Interviewer: The target is zebrafish leucine-rich repeat-containing protein 39 (lrrc39): MTGVTVCCGTVNSIKALWETRIKKTKDDLKKEKEQKDRRAVGRLTGAWEDRIILAKLKEKIVTEEGRVILRIEKEEWKTLPPALVQLSQIQEWQLHRIGLQRIPRFISSFQSLIVLDLSRNSVTEIPKEIGKLTRLRELLLSYNRVSYVPEELGCCENLEKLELAMNRDLDELPTQLSNLKKLSHLDLSMNQFTTIPDCVVNLPSLEWLDMGSNILETLPDNIHRMEKLHTLWLPRNELEYLPDNISRMKSLDTLVLSKNKLRDIPPLMEGMSNLRFVNFRDNPLTYDVTLPDLNEDVEEEENDREMFGREFMNFYIQEARKRGSQNFTSVLNVMLEGVSETA

The starting binder is a nanobody: EVQVVESGGGLVQPGGSLRLSCAASGFTFSRYSYAMAWYRQAPGNQHERVAIITSGGSTNYPDSVKGRFTISRDNAKNTGYLQMNSLKSEDTAVYYCATRYWGEGYRPEYDYWGQGTQVTVSS

The two are predicted to dock like this:
């Protein structure tokens, strides 16, 4: 056992290396101190308050499953203090019902952020600095007052989940949102969208979309470009028709269309083999159709089947074809009978 | 009580223009989130939405009127407008202004409709 920690060639070379590293460290610390001192002079009246606020913020930090989380709920923080930047290694913000009015521009300092959850606040703007958060996977801003989404959100290349439900004045999205190649979950419900924006249709990885409780009257003809979409929530809109191309959405598993103005169901939807859950309840479909009663003991299940499910959908389509042919024949017969009743 | 009243309808020749107005009372456009829409109904047909403007100012039109109709509003005057150009006989209908305000929950709680104004396009 040699016991000696240094066995290399020249002592002078090792010493010089250490001295260089020591000097560099001292220089770095001096620069940091000088920067800090200049900031402190510019904030003389607030230095004491910053220390108190930072101590309060540190008490809100928890560690769960290896993540450093800032968690504040039901405690008033209309704004976030700049001292928060000193905690820039935080990986999640979970700030609910704190009355937050804006996302601070210093959000860009939080380069480790993976989840930004500001649900149920009073946020009015997403700052352009959001685009600096390239590690961000989830942005949750439901139940706020956001009316505009900056194009810089398209720079969040790792974003997988975006929730903007119940932002009452939100009615459009920037075209750059289609740059979010990993976005798989998008909630735009309870807003003022009048159509599904082109940038949403062009999201290459989108699997789940909620646009319920908007003001949609039509769906885009190119909706079939959403090749990975398996869940589409569109309840409580003003849809009168579905585009025929909806039948080409080969991955679609769940389609909720309740409480719209639909008159009919496109016949080609019979061929949608992956569609397992479809809800047409509370639509003014042209034909009143009741599924055949196969068993008297299943009244509760029969109520669950009305205007819901593939069985209803397929039966409606078949009945619509049959009754459509009968209506033409009936109109012809009435016309012929009217001619024979002259005089 | 919130009321909306349409005006500006009338008889016009094909290719002509009309400007419909929607005046609101009992509510101040500038202080609330709302959408304004124009609907029309010809005899025997269902209501058709021909224009909508959201609280954020985005507009949408069906293909039947796109490029010919323009919706706008003046929040200071509590008035919305529908400019209708290049009118066709198919545009003959009663035109209704509707406003929709956001309330609590998942959908607007208030829709206010006017009485309608007749637009007739004929030679």

Where do they meet?

Designer: On a set of target loops. Every structure and binding effect here is a model prediction, not an experimental finding. Numbering runs sequentially along each chain, without an antibody scheme.

The binder's Ser33 in CDR1 and Thr54, Ser55 and Ser58 in CDR2 hydrogen-bond to a patch formed by target Asp169, Asp171 and Gln192. Binder Arg49 and Arg100 form salt bridges with target Glu238, while Trp102 in CDR3 rests against target Arg168 and Gln192.

Interviewer: Each step is compared with the best design so far, the parent sequence. What do Pro62→Ala and Thr99→Ala do?

Designer: The ranking is about level, so the parent sequence stays. Neither framework position 62 nor CDR3 position 99 holds a lasting contact before or after, though binder Tyr106 gains a hydrogen bond to target Ser213.

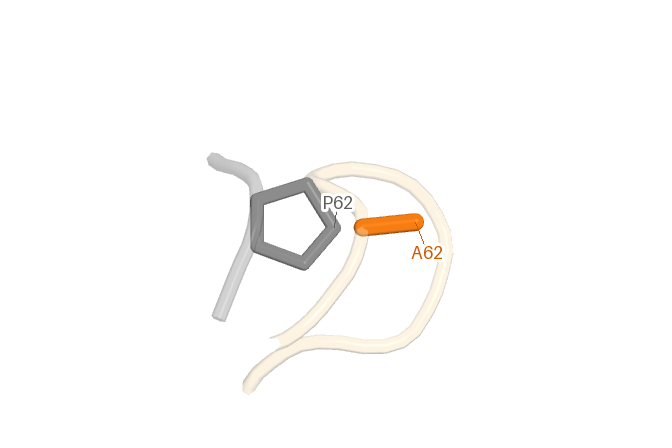
Pro62→Ala, with the old side chain gray and the new one orange; target residues, blue in close-ups, are too distant to appear. In every panel, a dashed line is a polar contact in that particular model; only those that persist from model to model count as bonds in the text.

Interviewer: And Thr99→Ala with Tyr101→Val, both in CDR3?

Designer: That ranks slightly lower and is dropped. Neither position engages the target directly, but contacts shift nearby. Despite gains elsewhere in CDR3, binder Ser55 loses a hydrogen bond to target Gln192, and binder Trp102 leaves target Arg168. The loop may sit differently.

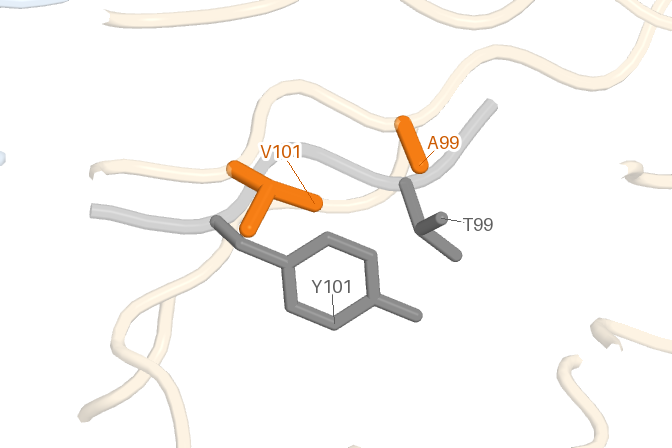
Thr99→Ala and Tyr101→Val, with no target residue in range.

Interviewer: What about the CDR3 neighbours Ala98→Val and Thr99→Ala?

Designer: They probably rank lower and are not kept. Old and new side chains alike lack a stable target partner, so contacts don't explain this.

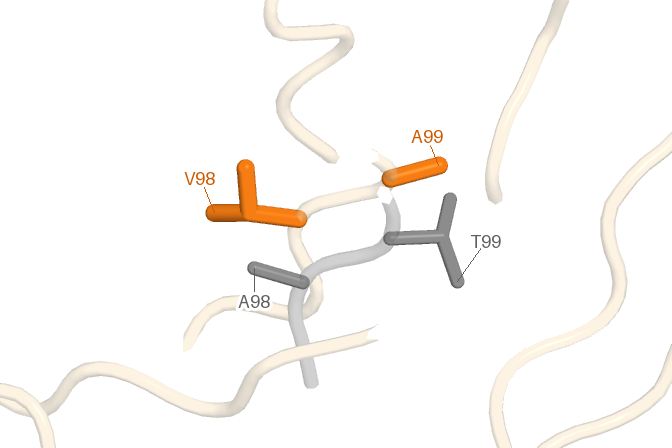
Ala98→Val and Thr99→Ala, with no target residue nearby.

Interviewer: Thr99→Ala with Pro108→Thr, also in CDR3?

Designer: Predicted binding is essentially unchanged, and the parent sequence stands. Both positions stay out of the interface. CDR1 gains hydrogen bonds to target Arg168 and Gln192, while binder Trp102 loses its packing against that arginine.

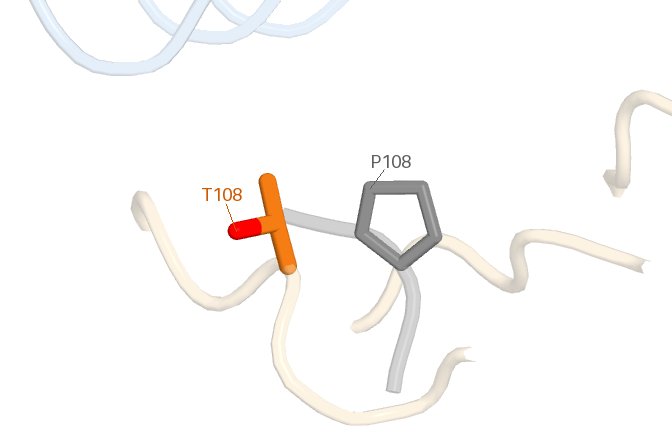
Pro108→Thr, with no target residue close enough to show.

Interviewer: How do Ser58→Lys in CDR2 and Thr99→Ala fare?

Designer: The modelled interaction gets slightly stronger, and both enter the parent sequence. Ser58 hydrogen-bonds to target Asp171; the longer, positive lysine lies along it and forms a salt bridge with target Glu172. Ala99 has no steady partner, and binder Tyr106 comes off target Met190. Charge pairing may contribute, but this step doesn't isolate it.

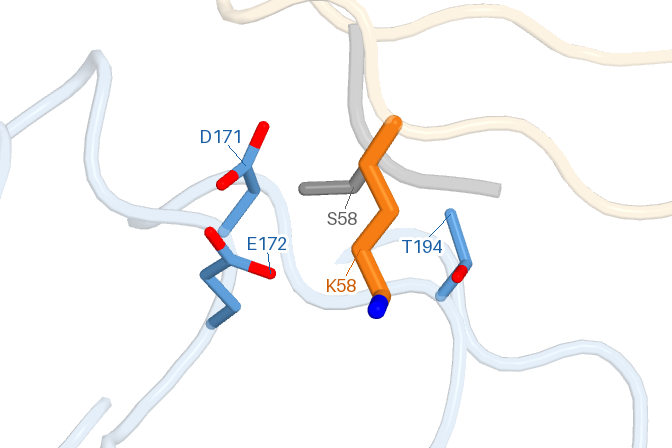
Ser58→Lys beside target Asp171, Glu172 and Thr194.

Interviewer: What happens with Ala37→Ser in CDR1 and Lys58→Ser?

Designer: It is roughly a tie, so Lys58 stays. Position 37 remains uninvolved, and Ser58 trades the salt bridge for its hydrogen bond to target Asp171. New CDR1 hydrogen bonds to target Arg168 and Gln192 may compensate, or lysine's advantage may simply be small.

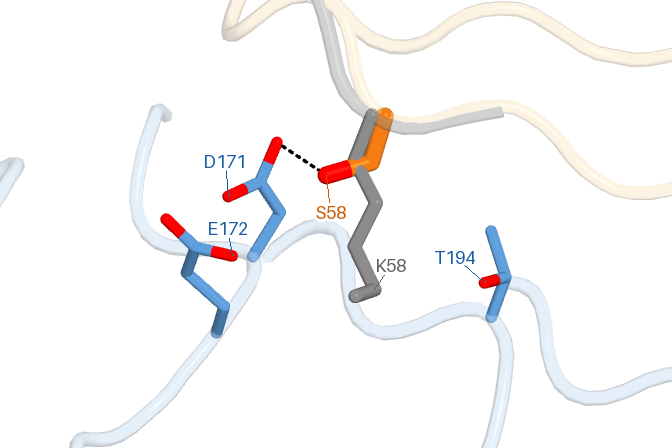
Lys58→Ser beside target Asp171, Glu172 and Thr194.

Interviewer: And Lys58→Ser with Arg107→Tyr in CDR3?

Designer: The ranking hardly moves, and neither is adopted. Arg107 only grazes target Met190, whereas tyrosine settles against target Met190, Ser213 and Arg236. Position 58 again gives up its salt bridge, so the effects could cancel.

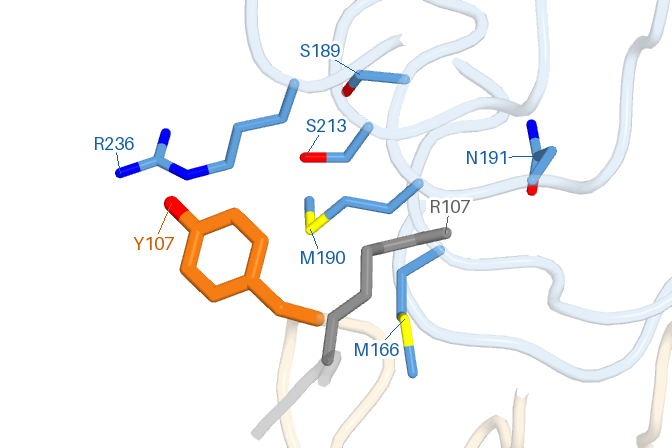
Arg107→Tyr among target residues including Met190, Ser213 and Arg236.

Interviewer: Lys58→Ser with Tyr101→Phe?

Designer: This pair is predicted to bind worse and is discarded. Ser58 swaps the salt bridge for hydrogen bonds to target Asp171, and neither ring at 101 holds onto the target. Binder Tyr106 gains contacts, while binder Gln46 loses packing against target Arg263. Since Lys58→Ser is tolerated in other pairs, Tyr101 may matter indirectly, perhaps by supporting CDR3.

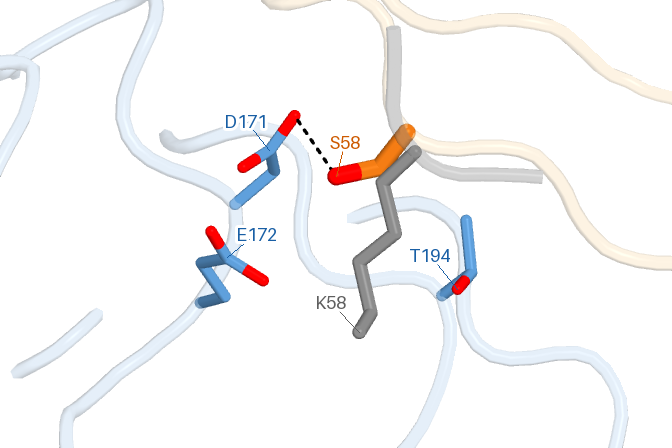
Lys58→Ser near target Asp171, Glu172 and Thr194.

Interviewer: What about Arg31→Ser and Tyr32→Gly in CDR1, with Gly56→Arg and Lys58→Ser in CDR2?

Designer: The combination is predicted to bind more tightly and becomes the parent sequence. Gly56 merely brushes target Asp171. Arginine forms salt bridges with target Asp171 and Glu172, lies against Asp169 and hydrogen-bonds to the backbone of Ser147. Binder Ser58 regains its hydrogen bond, and positions 31 and 32 remain unengaged. A long cation in this acidic patch is the likeliest cause, though the edits come together.

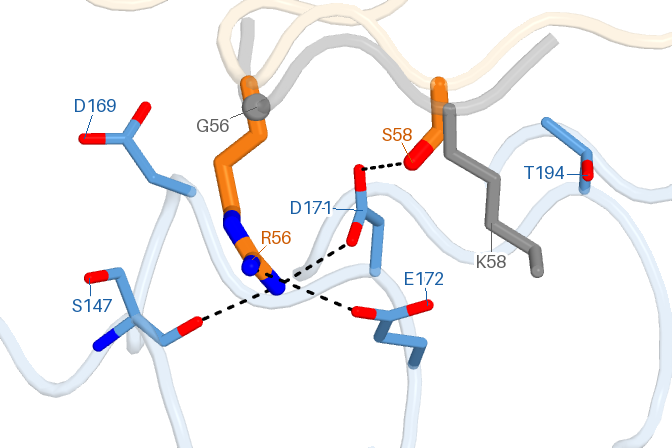
Gly56→Arg and Lys58→Ser with target Ser147, Asp169, Asp171, Glu172 and Thr194.

Interviewer: Ser33→Leu in CDR1 and Tyr106→Ser in CDR3?

Designer: The modelled interaction probably gets weaker, so neither is kept. Leucine still touches target Arg168 but has no hydroxyl to bond with target Asp169. The small serine at 106 loses the ring's packing against target Tyr143, Met166 and Met190. Either loss could matter.

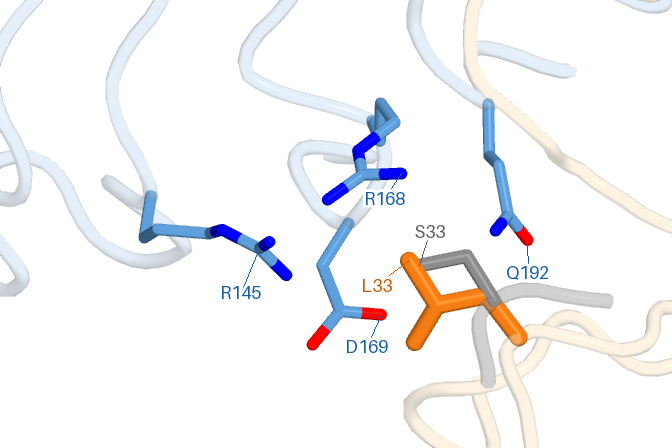
Ser33→Leu with target Arg145, Arg168, Asp169 and Gln192.

Interviewer: What does Gly105→Tyr in CDR3 do alone?

Designer: It is expected to help and joins the parent sequence. The contacts don't show why: glycine skims target Met166, and tyrosine finds no consistent partner. Binder Tyr39 gains packing against target Glu238. Replacing a flexible glycine might steady the loop, but that is conjecture.

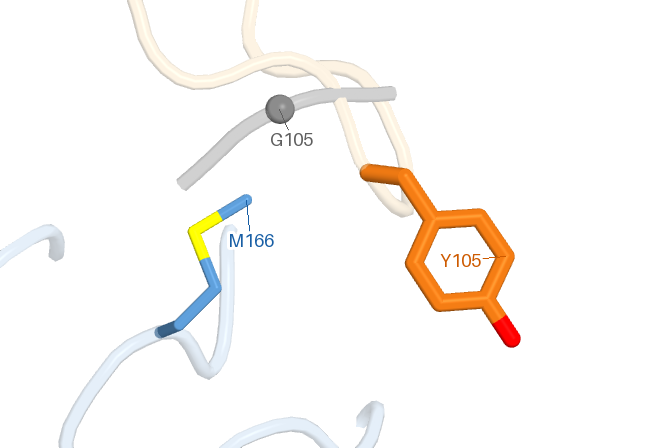
Gly105→Tyr near target Met166.

Interviewer: And Pro62→Lys in the framework with Tyr106→Gly?

Designer: They rank slightly higher, and both carry forward. Proline scarcely reaches target Glu217, whereas lysine forms salt bridges with target Glu217 and Glu240. In this parent sequence Tyr106 only brushes target Met166, and glycine's contacts are similarly faint. The added charge is the more plausible contributor, consistent with the level result for the pair containing Ala62.

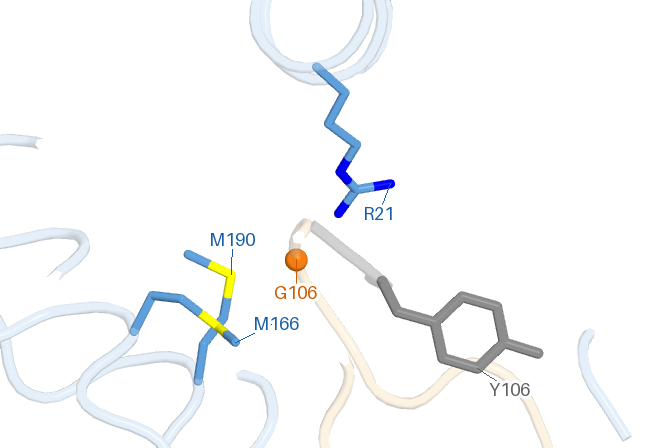
Tyr106→Gly, with the old binder laid onto the new pose, near target Arg21, Met166 and Met190.

Interviewer: How about Arg56→Tyr in CDR2, with Arg100→Ile and Trp102→His in CDR3?

Designer: That design is predicted to bind far worse and is set aside. It has no reliable placement on the target, so its contacts can't be read. The edits remove the arginines paired with target Asp171 and Glu238, and the large ring lying against target Arg168, Asn191, Gln192 and Ile215. These look like anchors, though their individual shares are unknown.

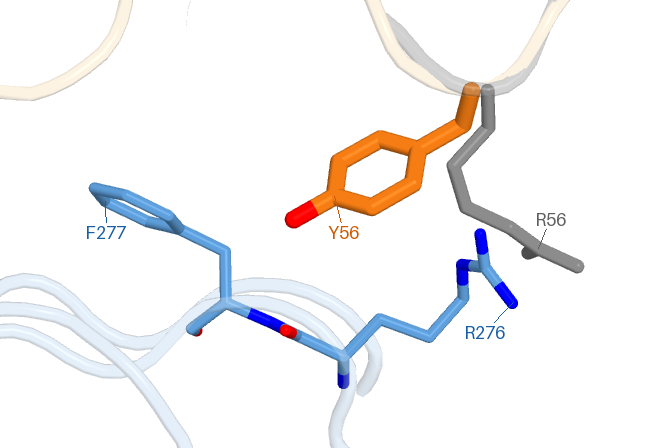
Arg56→Tyr, with the old binder laid onto the new pose, near target Arg276 and Phe277.

Interviewer: What do Arg56→Lys, Lys62→Pro and Arg107→Tyr do?

Designer: They are expected to hurt slightly, so the parent sequence holds. Lys56 preserves arginine's contacts, including the salt bridge to target Asp171, but Pro62 forfeits those to target Glu217 and Glu240. The pose shifts, and position 107 moves from target Arg236 to target Ile22 and Lys26. The lost charge pairs may be responsible, although the shift clouds that reading.

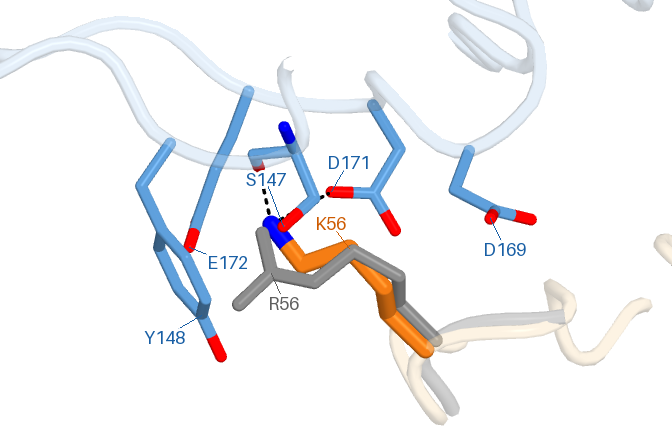
Arg56→Lys with target Ser147, Tyr148, Asp169, Asp171 and Glu172.

Interviewer: Which design is best overall?

Designer: The current parent sequence: EVQVVESGGGLVQPGGSLRLSCAASGFTFSSGSYAMAWYRQAPGNQHERVAIITSRGSTNYKDSVKGRFTISRDNAKNTGYLQMNSLKSEDTAVYYCAARYWGEYGRPEYDYWGQGTQVTVSS

It ranks far higher than the start, with a confidently predicted interface. It carries Arg31→Ser, Tyr32→Gly, Gly56→Arg, Pro62→Lys, Thr99→Ala, Gly105→Tyr and Tyr106→Gly, with position 58 back to serine.

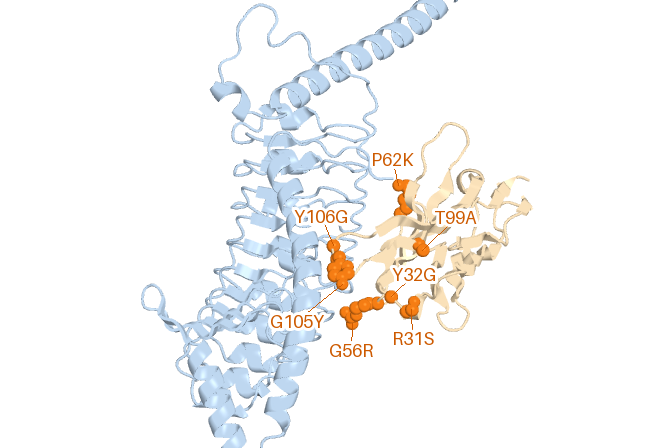
The final complex, with the target pale blue, the binder pale orange and side chains that differ from the start as orange spheres.

Interviewer: So what does this target want from a binder?

Designer: The predictions favor long, positive side chains facing two acidic patches. Binder Arg56 meets the one around target Asp171, where lysine makes similar contacts. Binder Arg49, Lys62 and Arg100 meet the one formed by target Glu217, Glu238 and Glu240.

The favored design also keeps small hydroxyl side chains at binder positions 33, 54, 55 and 58 for hydrogen bonds, and a broad aromatic ring at 102 for packing. Tyrosine is preferred over glycine at 105, and apparently suits 101, without steady target contact at either.

The predictions argue most strongly against replacing binder Arg56, Arg100 and Trp102 together, and more tentatively against leucine at 33 or valine at 98.